# Reshaping a nanobody against Rhodopirellula thioredoxin

The surface this nanobody covers on Rhodopirellula thioredoxin spans several β-strands and a neighboring helix, where leucines and aromatic side chains lie among acidic ones. Both the structures and the effects on binding described here come from computation, and none has been measured.

The target sequence: MEEDKPLMVVVGAPWCPACETLKKTTIANMQNSGELDGVSVALVDRDAEPELAKTLMENEKMIPQIILYSKTEDGRWSRRKLTGYQPVQPVRSLIKRVTATLGRG

The starting nanobody: QVQLQESGGGLVQAGGSLRLSCKASGISFSLALMTWYRQAPGKERELVALILTNGATNTVDSVKGRFTISRDNVQNTVYLEMNNLKPEDTAVYYCNAYLFLSQRSYWGQGTQVTVSS

The predicted pose of the binder on its target:
């Protein structure tokens, strides 16, 4: 597991239908297709880890959240977020913006 | 099996510095979110800083600019550099490892930090 590889954090809860759908359709489909091979994925249960989730979510309270951390050319971490259920295309676009930047390097 | 061992706590005067360490064993450290929490007497445990598996960090506002979290995936160790310490920072500091694959959290036993005025 590589220190500079993008990290996708998915914050949700098991009682949250949109969170479960995101995991079981969008994320699972992208994992099966290989689209997430260049991205580490971390799942965080908001109720089991309330302080961790609060810190990761910052000012946004809605779940699910998809938070993508990636390293920019100057060595800083970039953070990009999608809120709510997302089908594959918005998540794919988010990843492409990050991996295209790394591919230019 | 899983062990997190904090060290580096102690007594320090206000304005001083300390470096906490937390050595992990029995886990895939590179796949863990590492977090420092603290609990002051009579208060609830609170998150202080976290460092993601890829090295990205977040610190709470009350210690931002004074505390820095870092990790060494070769030594399986997470650090908390604490500068310009204040009496309000007095607490037991706990290391936490959150493992994404199992979605389980593991805790160390804590190290006391006491900041005298």
């Amino acid at each position: 597991m590589e220190e500079d590889k993008p990290l996708m954090v998915v914050v949700g809860a098991p009682w949250c239908p949109a969170c479960e759908t995101l995991k079981k359709t969008t994320i699972a489909n992208m994992q099966n297709s290989g689209e997430l091979d260049g991205v580490s994925v971390a799942l965080v249960d908001r109720d089991a880890e309330p302080e961790l989730a609060k810190t990761l979510m910052e000012n946004e309270k809605m779940i699910p959240q998809i938070i993508l951390y990636s390293k920019t050319e100057d060595g800083r971490w970039s953070r990009r977020k999608l809120t709510g259920y997302q089908p594959v295309q918005p998540v794919r676009s988010l990843i492409k913006r990050v991996t295209a930047t790394l591919g230019r390097g | 099996q899983v062990q997190l061992q904090e060290s580096g706590g102690g007594l320090v005067q206000a304005g001083g510095s300390l470096r906490l360490s937390c050595k992990a064993s029995g886990i895939s450290f590179s796949l863990a979110l590492m977090t420092w929490y603290r609990q002051a007497p009579g208060k609830e445990r609170e998150l202080v800083a976290l460092i993601l598996t890829n090295g990205a960090t977040n610190t709470v506002d009350s210690v931002k600019g004074r505390f820095t979290i870092s990790r060494d995936n070769v030594q399986n160790t997470v650090y908390l550099e604490m500068n310009n310490l204040k009496p309000e920072d007095t607490a037991v500091y706990y290391c936490n490892a959150y493992l994404f694959l199992s979605q389980r959290s593991y805790w160390g036993q804590g190290t006391q930090v006491t900041v005298s005025s």

Numbering runs sequentially along each chain and follows no antibody scheme. At the outset, the binder's CDR2 lies against target Leu7, Tyr69 and Trp77. Its CDR3 meets the strand from Ala42 to Val44, while framework residues rest on the helix at Glu51 and Thr55. Each round mutates the best design so far, the incumbent, and is compared with it.

## 1. Asn54His

Binder Asn54, in CDR2, rests against target Leu7 and Trp77. Is histidine here positive, negative or null for affinity?

Strongly negative, by the prediction. The variant has no reliable docked position, so its contacts cannot be read. A ring may be too bulky for the space asparagine occupies.

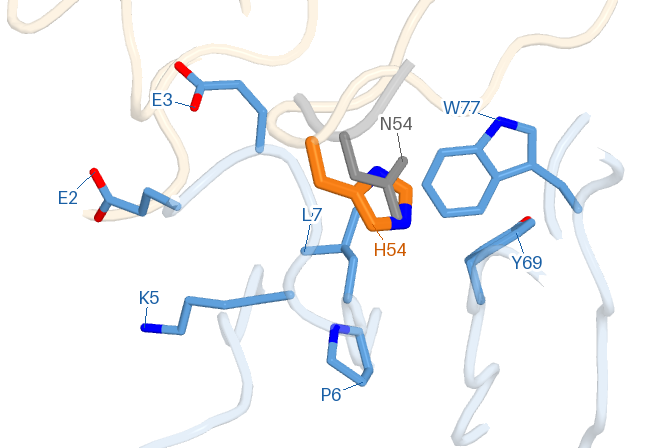
Asn54His near target Leu7, Tyr69 and Trp77, with the old side chain in gray, the new one in orange and target residues in blue. Dashes in these pictures mark polar contacts in a single prediction; the discussion ignores those that don't recur across predictions.

## 2. Asn58Gln/Tyr98Arg/Gln103Leu

Binder Asn58, in CDR2, touches target Thr55. In CDR3, Tyr98 hydrogen-bonds to the target's Leu43 backbone and lies against Val44, Glu49 and Leu52, while Gln103 only grazes Leu43 and Asp45. Is this variant better, worse or a tie?

Far worse, as modelled, and without a dependable binding arrangement. Replacing the well-connected tyrosine with a charged residue is a plausible cause, but the three mutations cannot be separated here.

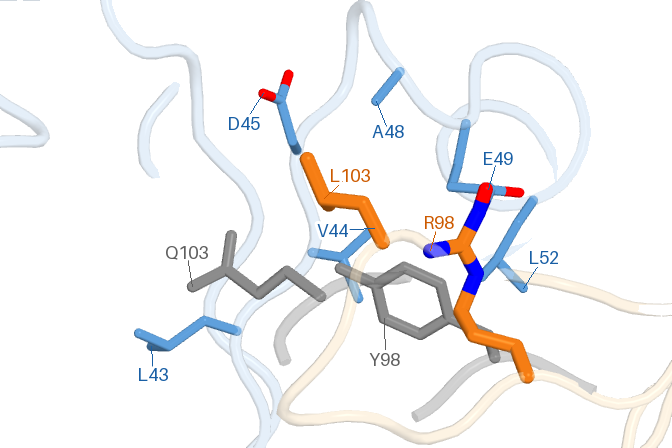
Tyr98Arg and Gln103Leu near target Leu43, Val44, Asp45, Glu49 and Leu52.

## 3. Leu52Ile

Binder Leu52, in CDR2, nestles against target Leu7 and Tyr69. Does its isomer help or hurt binding?

It is predicted to hurt badly, and the complex no longer settles into a credible arrangement. Isoleucine is just as hydrophobic but branches closer to the backbone, so shape is the likely problem.

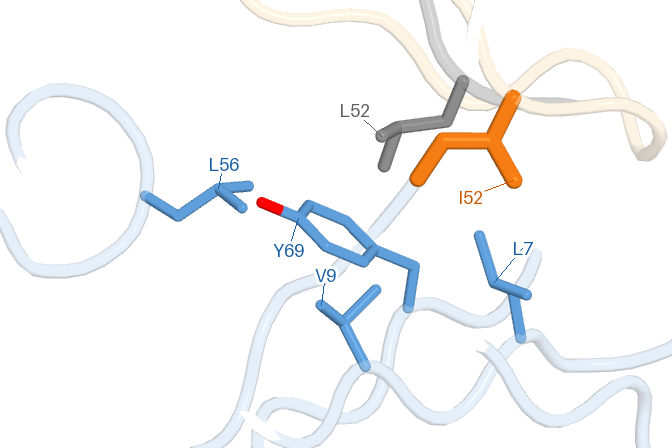
Leu52Ile among target Leu7, Val9, Leu56 and Tyr69.

## 4. Leu50Arg

Binder Leu50, at the start of CDR2, leans on Thr55 and Leu56 of the target helix. Would an arginine variant outcompete the incumbent?

No, it is expected to lose by a wide margin. Its placement on the target is uncertain. A long, charged side chain probably suits this snug, largely nonpolar spot poorly.

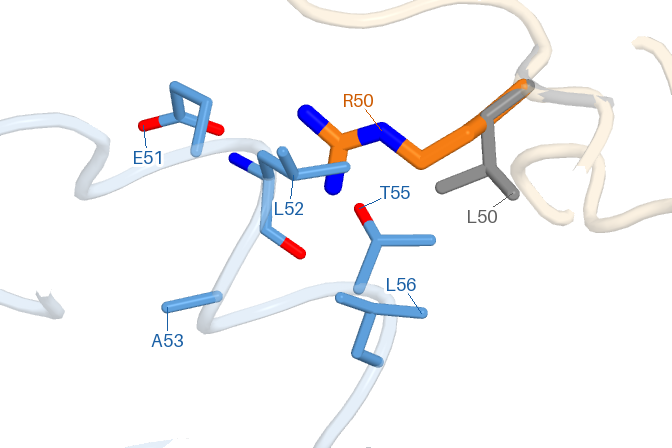
Leu50Arg, laid onto the earlier design's pose, beside target Leu52, Thr55 and Leu56.

## 5. Leu52Phe/Tyr98Arg/Ser105Asp

Binder Leu52 touches target Leu7 and Tyr69, and Tyr98 spans target Leu43, Val44, Glu49 and Leu52. Ser105, in CDR3, just brushes target Glu49. Is the combined effect positive, negative or null?

The computed effect is strongly negative, again with no trustworthy docking. Aspartate could repel target Glu49, and Tyr98Arg is shared with round 2, but neither can be singled out.

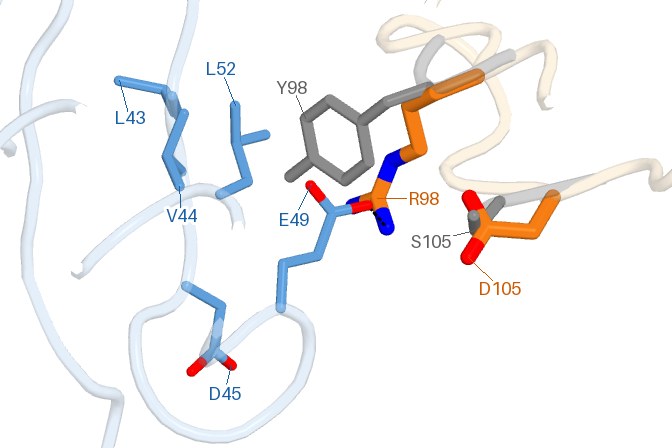
Tyr98Arg and Ser105Asp near target Leu43, Asp45, Glu49 and Leu52.

## 6. Leu31Gly

Binder Leu31, in CDR1, makes no lasting contact with the target. With its side chain removed, is the variant better, worse or a tie?

Far better, the prediction says, and it becomes the incumbent. Glycine makes no lasting contact either. Elsewhere, binder Phe100 gains target Leu7, and binder Leu50 slips off target Leu56. These shifts hardly explain so large a gain; perhaps glycine's flexibility lets the loops settle more comfortably.

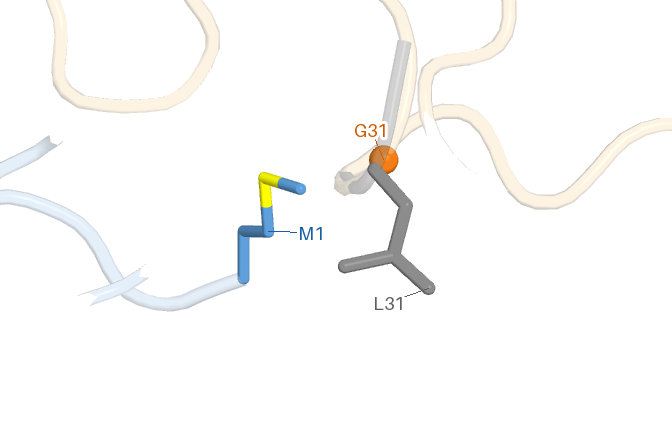
Leu31Gly, shown with target Met1.

## 7. Leu52Phe

Binder Leu52 still sits on target Leu7 and Tyr69. Does phenylalanine, on its own, help or hurt?

It hurts predicted binding. The ring keeps both partners and adds target Val9 and Leu56, but binder Asn54 loses target Leu7 and binder Tyr98 loses target Val44. With these neighbors, the extra bulk seems to be accommodated at the expense of other contacts.

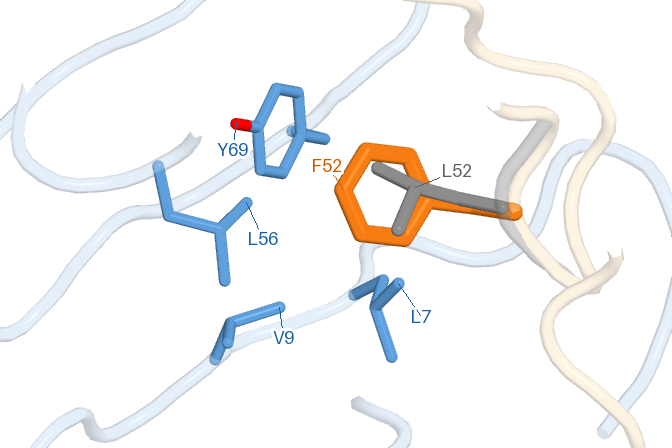
Leu52Phe among target Leu7, Val9, Leu56 and Tyr69.

## 8. Asn58Glu

Binder Asn58 lies against Thr55 on the target helix. Would a glutamate variant outcompete the incumbent?

Yes, plausibly: it is modelled as better and takes over, carrying Leu31Gly with it. The longer side chain forms a salt bridge with target Arg79 and both touches and hydrogen-bonds to target Tyr69. These gains apparently outweigh the like charge of the target's own Glu58 nearby.

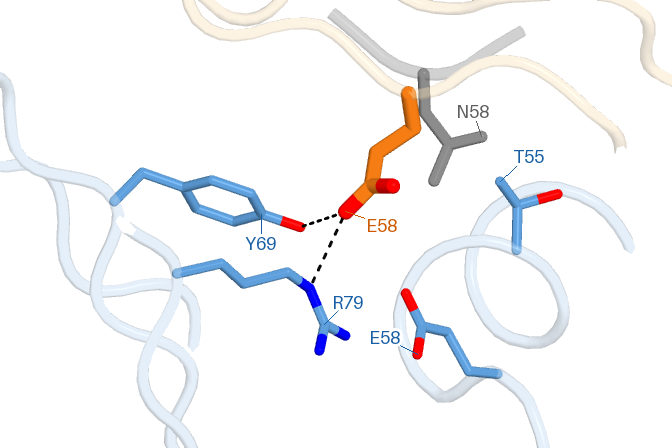
Asn58Glu with target Thr55, Glu58, Tyr69 and Arg79.

## 9. Ser30Phe/Leu52Phe/Thr53Gly

Binder Ser30, in CDR1, skims target Met1. In CDR2, Leu52 meets target Leu7 and Tyr69, and Thr53 rests on Met1. Are these mutations together positive, negative or null for affinity?

Strongly negative, in the prediction. Phe30 lies against target Glu2 and Glu3, Phe52 again adds Val9 and Leu56, and Gly53 scarcely reaches Glu3. Binder Leu50 loses target Thr55, while Asn54 loses both target Leu7 and a hydrogen bond to the Tyr69 backbone. CDR2 may be less well seated, though the blame cannot be divided.

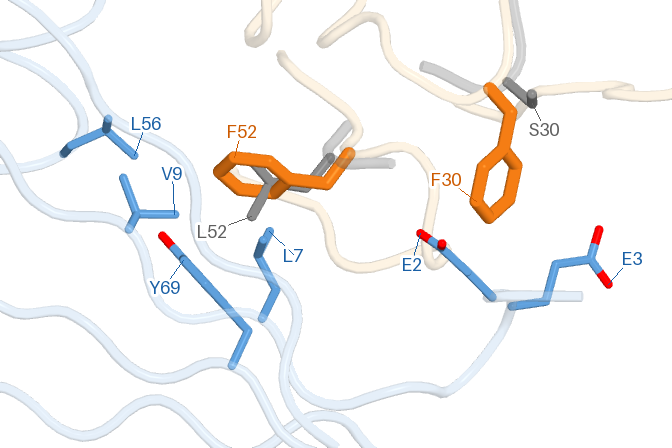
Leu52Phe and Ser30Phe with target Glu2, Glu3, Leu7, Val9, Leu56 and Tyr69.

## 10. Thr53Ile

Binder Thr53 touches Met1, at the target's N-terminus. With isoleucine there, is the variant better, worse or a tie?

Worse, as computed. Ile53 leaves Met1 for target Leu7, and binder Phe100 loses its own contact with that leucine. The new hydrophobic contact may simply replace existing ones.

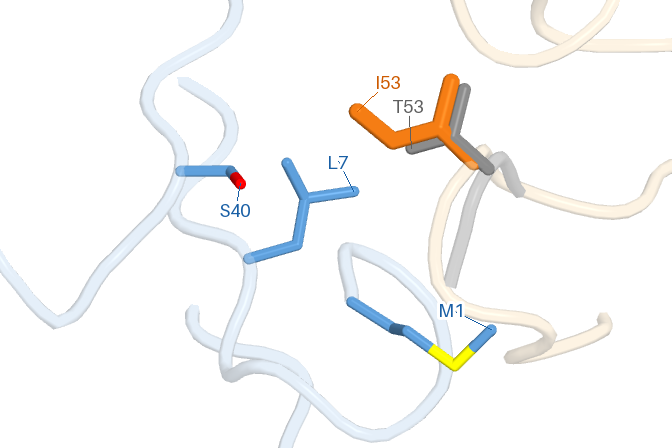
Thr53Ile near target Met1, Leu7 and Ser40.

## 11. Ser105Thr

In the incumbent, binder Ser105 hydrogen-bonds to target Glu49. Does threonine help or hurt?

Neither: predicted binding is about the same, and the incumbent stays. Threonine makes the same hydrogen bond, which suggests that the added methyl group matters little.

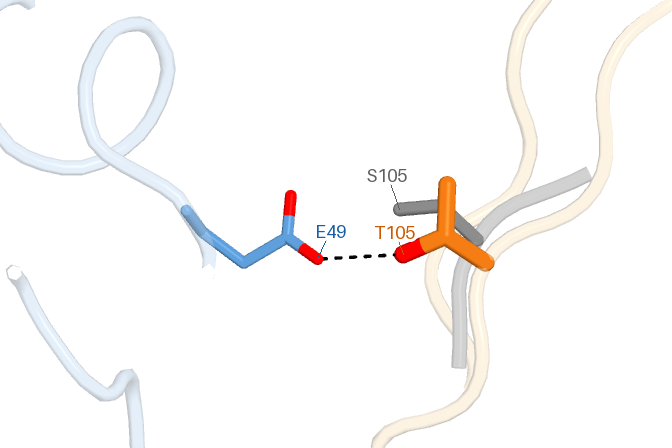
Ser105Thr beside target Glu49.

## 12. Tyr98Arg

Binder Tyr98 now hydrogen-bonds to the target's Leu43 backbone and lies against Glu49 and Leu52. Would arginine alone outcompete the incumbent?

No, it is predicted to lose heavily. Arg98 keeps the backbone bond and forms a salt bridge with target Glu49, but it leaves target Leu52, and binder Ser105 loses its bond to Glu49. The salt bridge may do little to repay the cost of putting a charge on a partly nonpolar surface. This could also account for some of the decline in rounds 2 and 5.

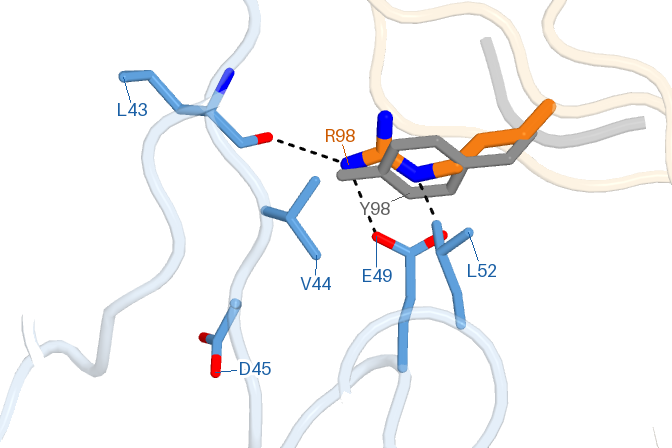
Tyr98Arg among target Leu43, Val44, Asp45, Glu49 and Leu52.

## 13. Thr53Val

Valine has nearly the shape of binder Thr53, which rests on target Met1, but lacks its hydroxyl. Is the exchange positive, negative or null?

Strongly negative for modelled affinity. Val53 keeps Met1 and adds target Leu7, while binder Phe100 again loses Leu7. The contacts do not explain why valine fares even worse than isoleucine.

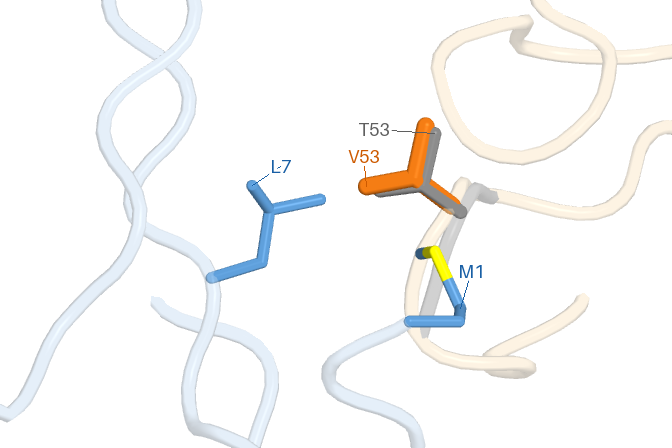
Thr53Val with target Met1 and Leu7.

## 14. Leu50Ile

In this incumbent, binder Leu50 touches both Thr55 and Leu56 of the target. Is the isoleucine variant better, worse or a tie?

The prediction is worse. Ile50 holds on to Thr55 but trades target Leu56 for target Leu52. Taken with round 4, this suggests that the site favors leucine's shape as well as its nonpolar character.

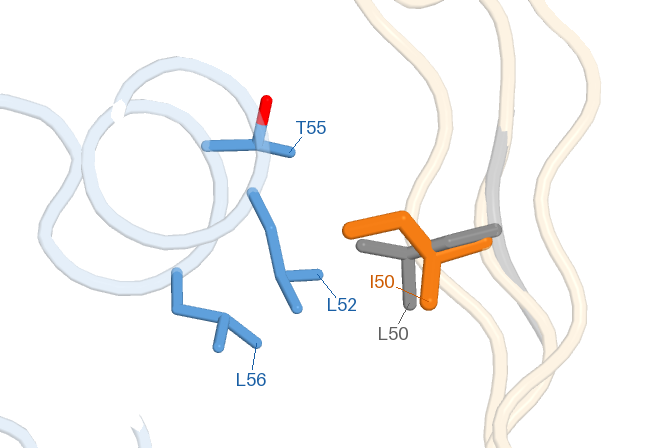
Leu50Ile against target Leu52, Thr55 and Leu56.

## 15. Thr53Asn

Binder Thr53 still lies on target Met1. Does asparagine, another small polar residue, help or hurt?

It is computed to hurt a great deal. Asn53 moves onto target Leu7 and binder Asn54 comes off it, while binder Ser30 picks up target Glu2. Polarity alone apparently cannot stand in for threonine, though the size of the drop is unexplained.

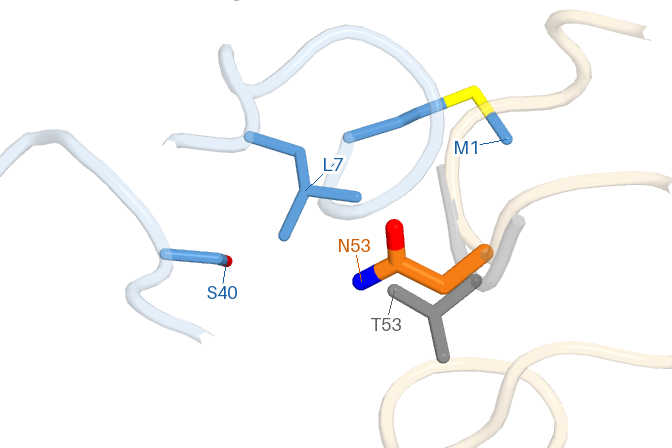
Thr53Asn near target Met1, Leu7 and Ser40.

## 16. Leu52Phe/Glu58Gln/Leu101Glu

Binder Leu52 contacts target Leu7 and Tyr69, binder Glu58 engages target Tyr69 and Arg79, and Leu101, in CDR3, has no consistent partner. Would this variant outcompete the incumbent?

No, it is expected to lose. Gln58 hydrogen-bonds to target Tyr69 and the Thr55 backbone but cannot form the salt bridge, and Glu101 finds no regular partner. Phe52 again adds target Val9 and Leu56 as binder Asn54 loses Leu7. Either the missing charge pair or the larger ring could be responsible, and Glu101 is not ruled out.

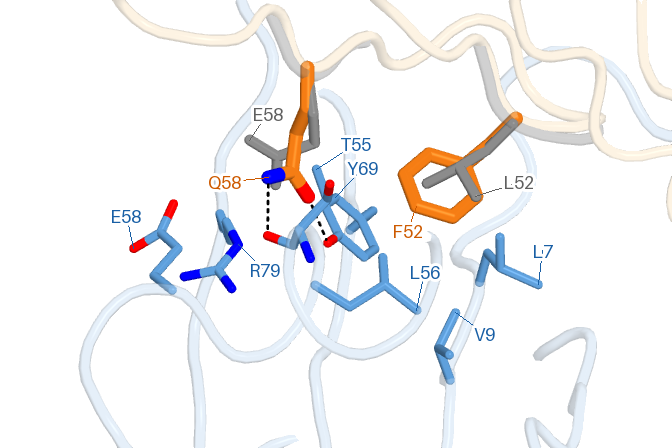
Glu58Gln and Leu52Phe with target Leu7, Val9, Thr55, Leu56, Tyr69 and Arg79.

## 17. Thr53Pro

Proline would constrain the backbone where binder Thr53 meets target Met1. Is that positive, negative or null for affinity?

Negative, according to the prediction. Pro53 keeps the Met1 contact, while binder Phe100 shifts from target Leu7 to Val44. The stiffer loop may subtly reseat the binder without offering a new partner at position 53.

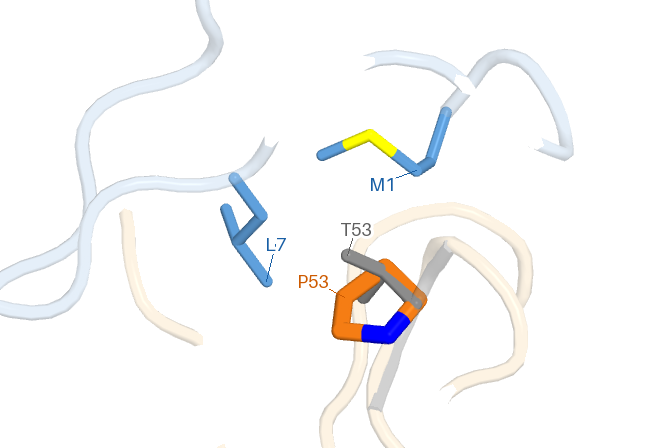
Thr53Pro with target Met1 and Leu7.

## 18. Leu52Phe/Thr53Phe/Tyr98Leu

Binder Leu52 sits on target Leu7 and Tyr69, and Thr53 on Met1. Binder Tyr98 bonds to the target's Leu43 backbone and touches Glu49 and Leu52. Is this variant better, worse or a tie?

Better, as predicted, and it replaces the incumbent. Phe52 covers target Leu7, Val9, Leu56 and Tyr69, Phe53 spreads across Glu2, Leu7 and Ser40, and Leu98 keeps only Glu49. Binder Gly55 gains a backbone hydrogen bond to target Trp77, binder Glu58 presses against Arg79, and Phe100 moves from Leu7 to Leu43. Binder Leu50 loses target Thr55, and Asn54 loses its bond to the Tyr69 backbone.

Phe52 fared worse alone in round 7, so its companions probably matter. A smaller residue at 98 might let the binder shift to accommodate both rings, but no variant isolates Phe53 or Leu98.

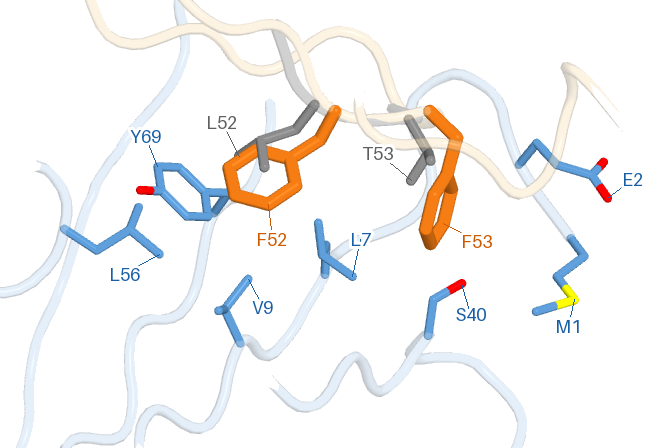
Leu52Phe and Thr53Phe with target Glu2, Leu7, Val9, Ser40, Leu56 and Tyr69.

## What this target asks of a binder

The best design overall is the one from round 18, carrying Leu31Gly/Leu52Phe/Thr53Phe/Asn58Glu/Tyr98Leu. It has a confidently modelled interface and is predicted to bind far better than the starting nanobody.

Its sequence: QVQLQESGGGLVQAGGSLRLSCKASGISFSGALMTWYRQAPGKERELVALIFFNGATETVDSVKGRFTISRDNVQNTVYLEMNNLKPEDTAVYYCNALLFLSQRSYWGQGTQVTVSS

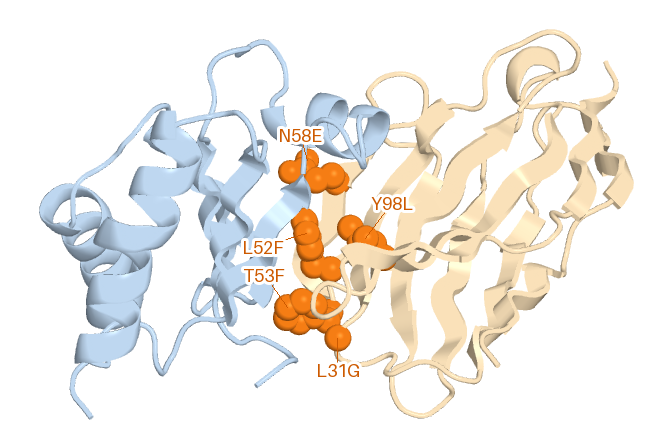
The whole final complex, with the target in pale blue, the binder in pale orange and the side chains that differ from the start as orange spheres.

The predictions favor a CDR2 that covers the hydrophobic patch of target Leu7, Val9, Leu56 and Tyr69. Phenylalanines at binder positions 52 and 53 do this, with support only as a pair accompanied by Leu98. Beside them, the predictions favor asparagine at 54, which ends up hydrogen-bonding to the backbone of target Asp4 and Lys5, and glutamate at 58 to meet target Arg79 and Tyr69. Leucine is preferred at 50, and glycine at 31 despite its lack of steady contact.

Binder Leu33, Tyr37 and Leu47 cover the target helix, while Phe100 and Gln103 hold the strand around target Leu43, though these contacts go largely untested. Position 98 does best with an uncharged, largely nonpolar side chain, and 105 accepts serine or threonine.

The predictions argue against arginine at 50 or 98, isoleucine at 50 or 52, histidine at 54, and isoleucine, valine, asparagine or proline at 53. On this surface, a new contact or salt bridge has to be weighed against whatever it displaces.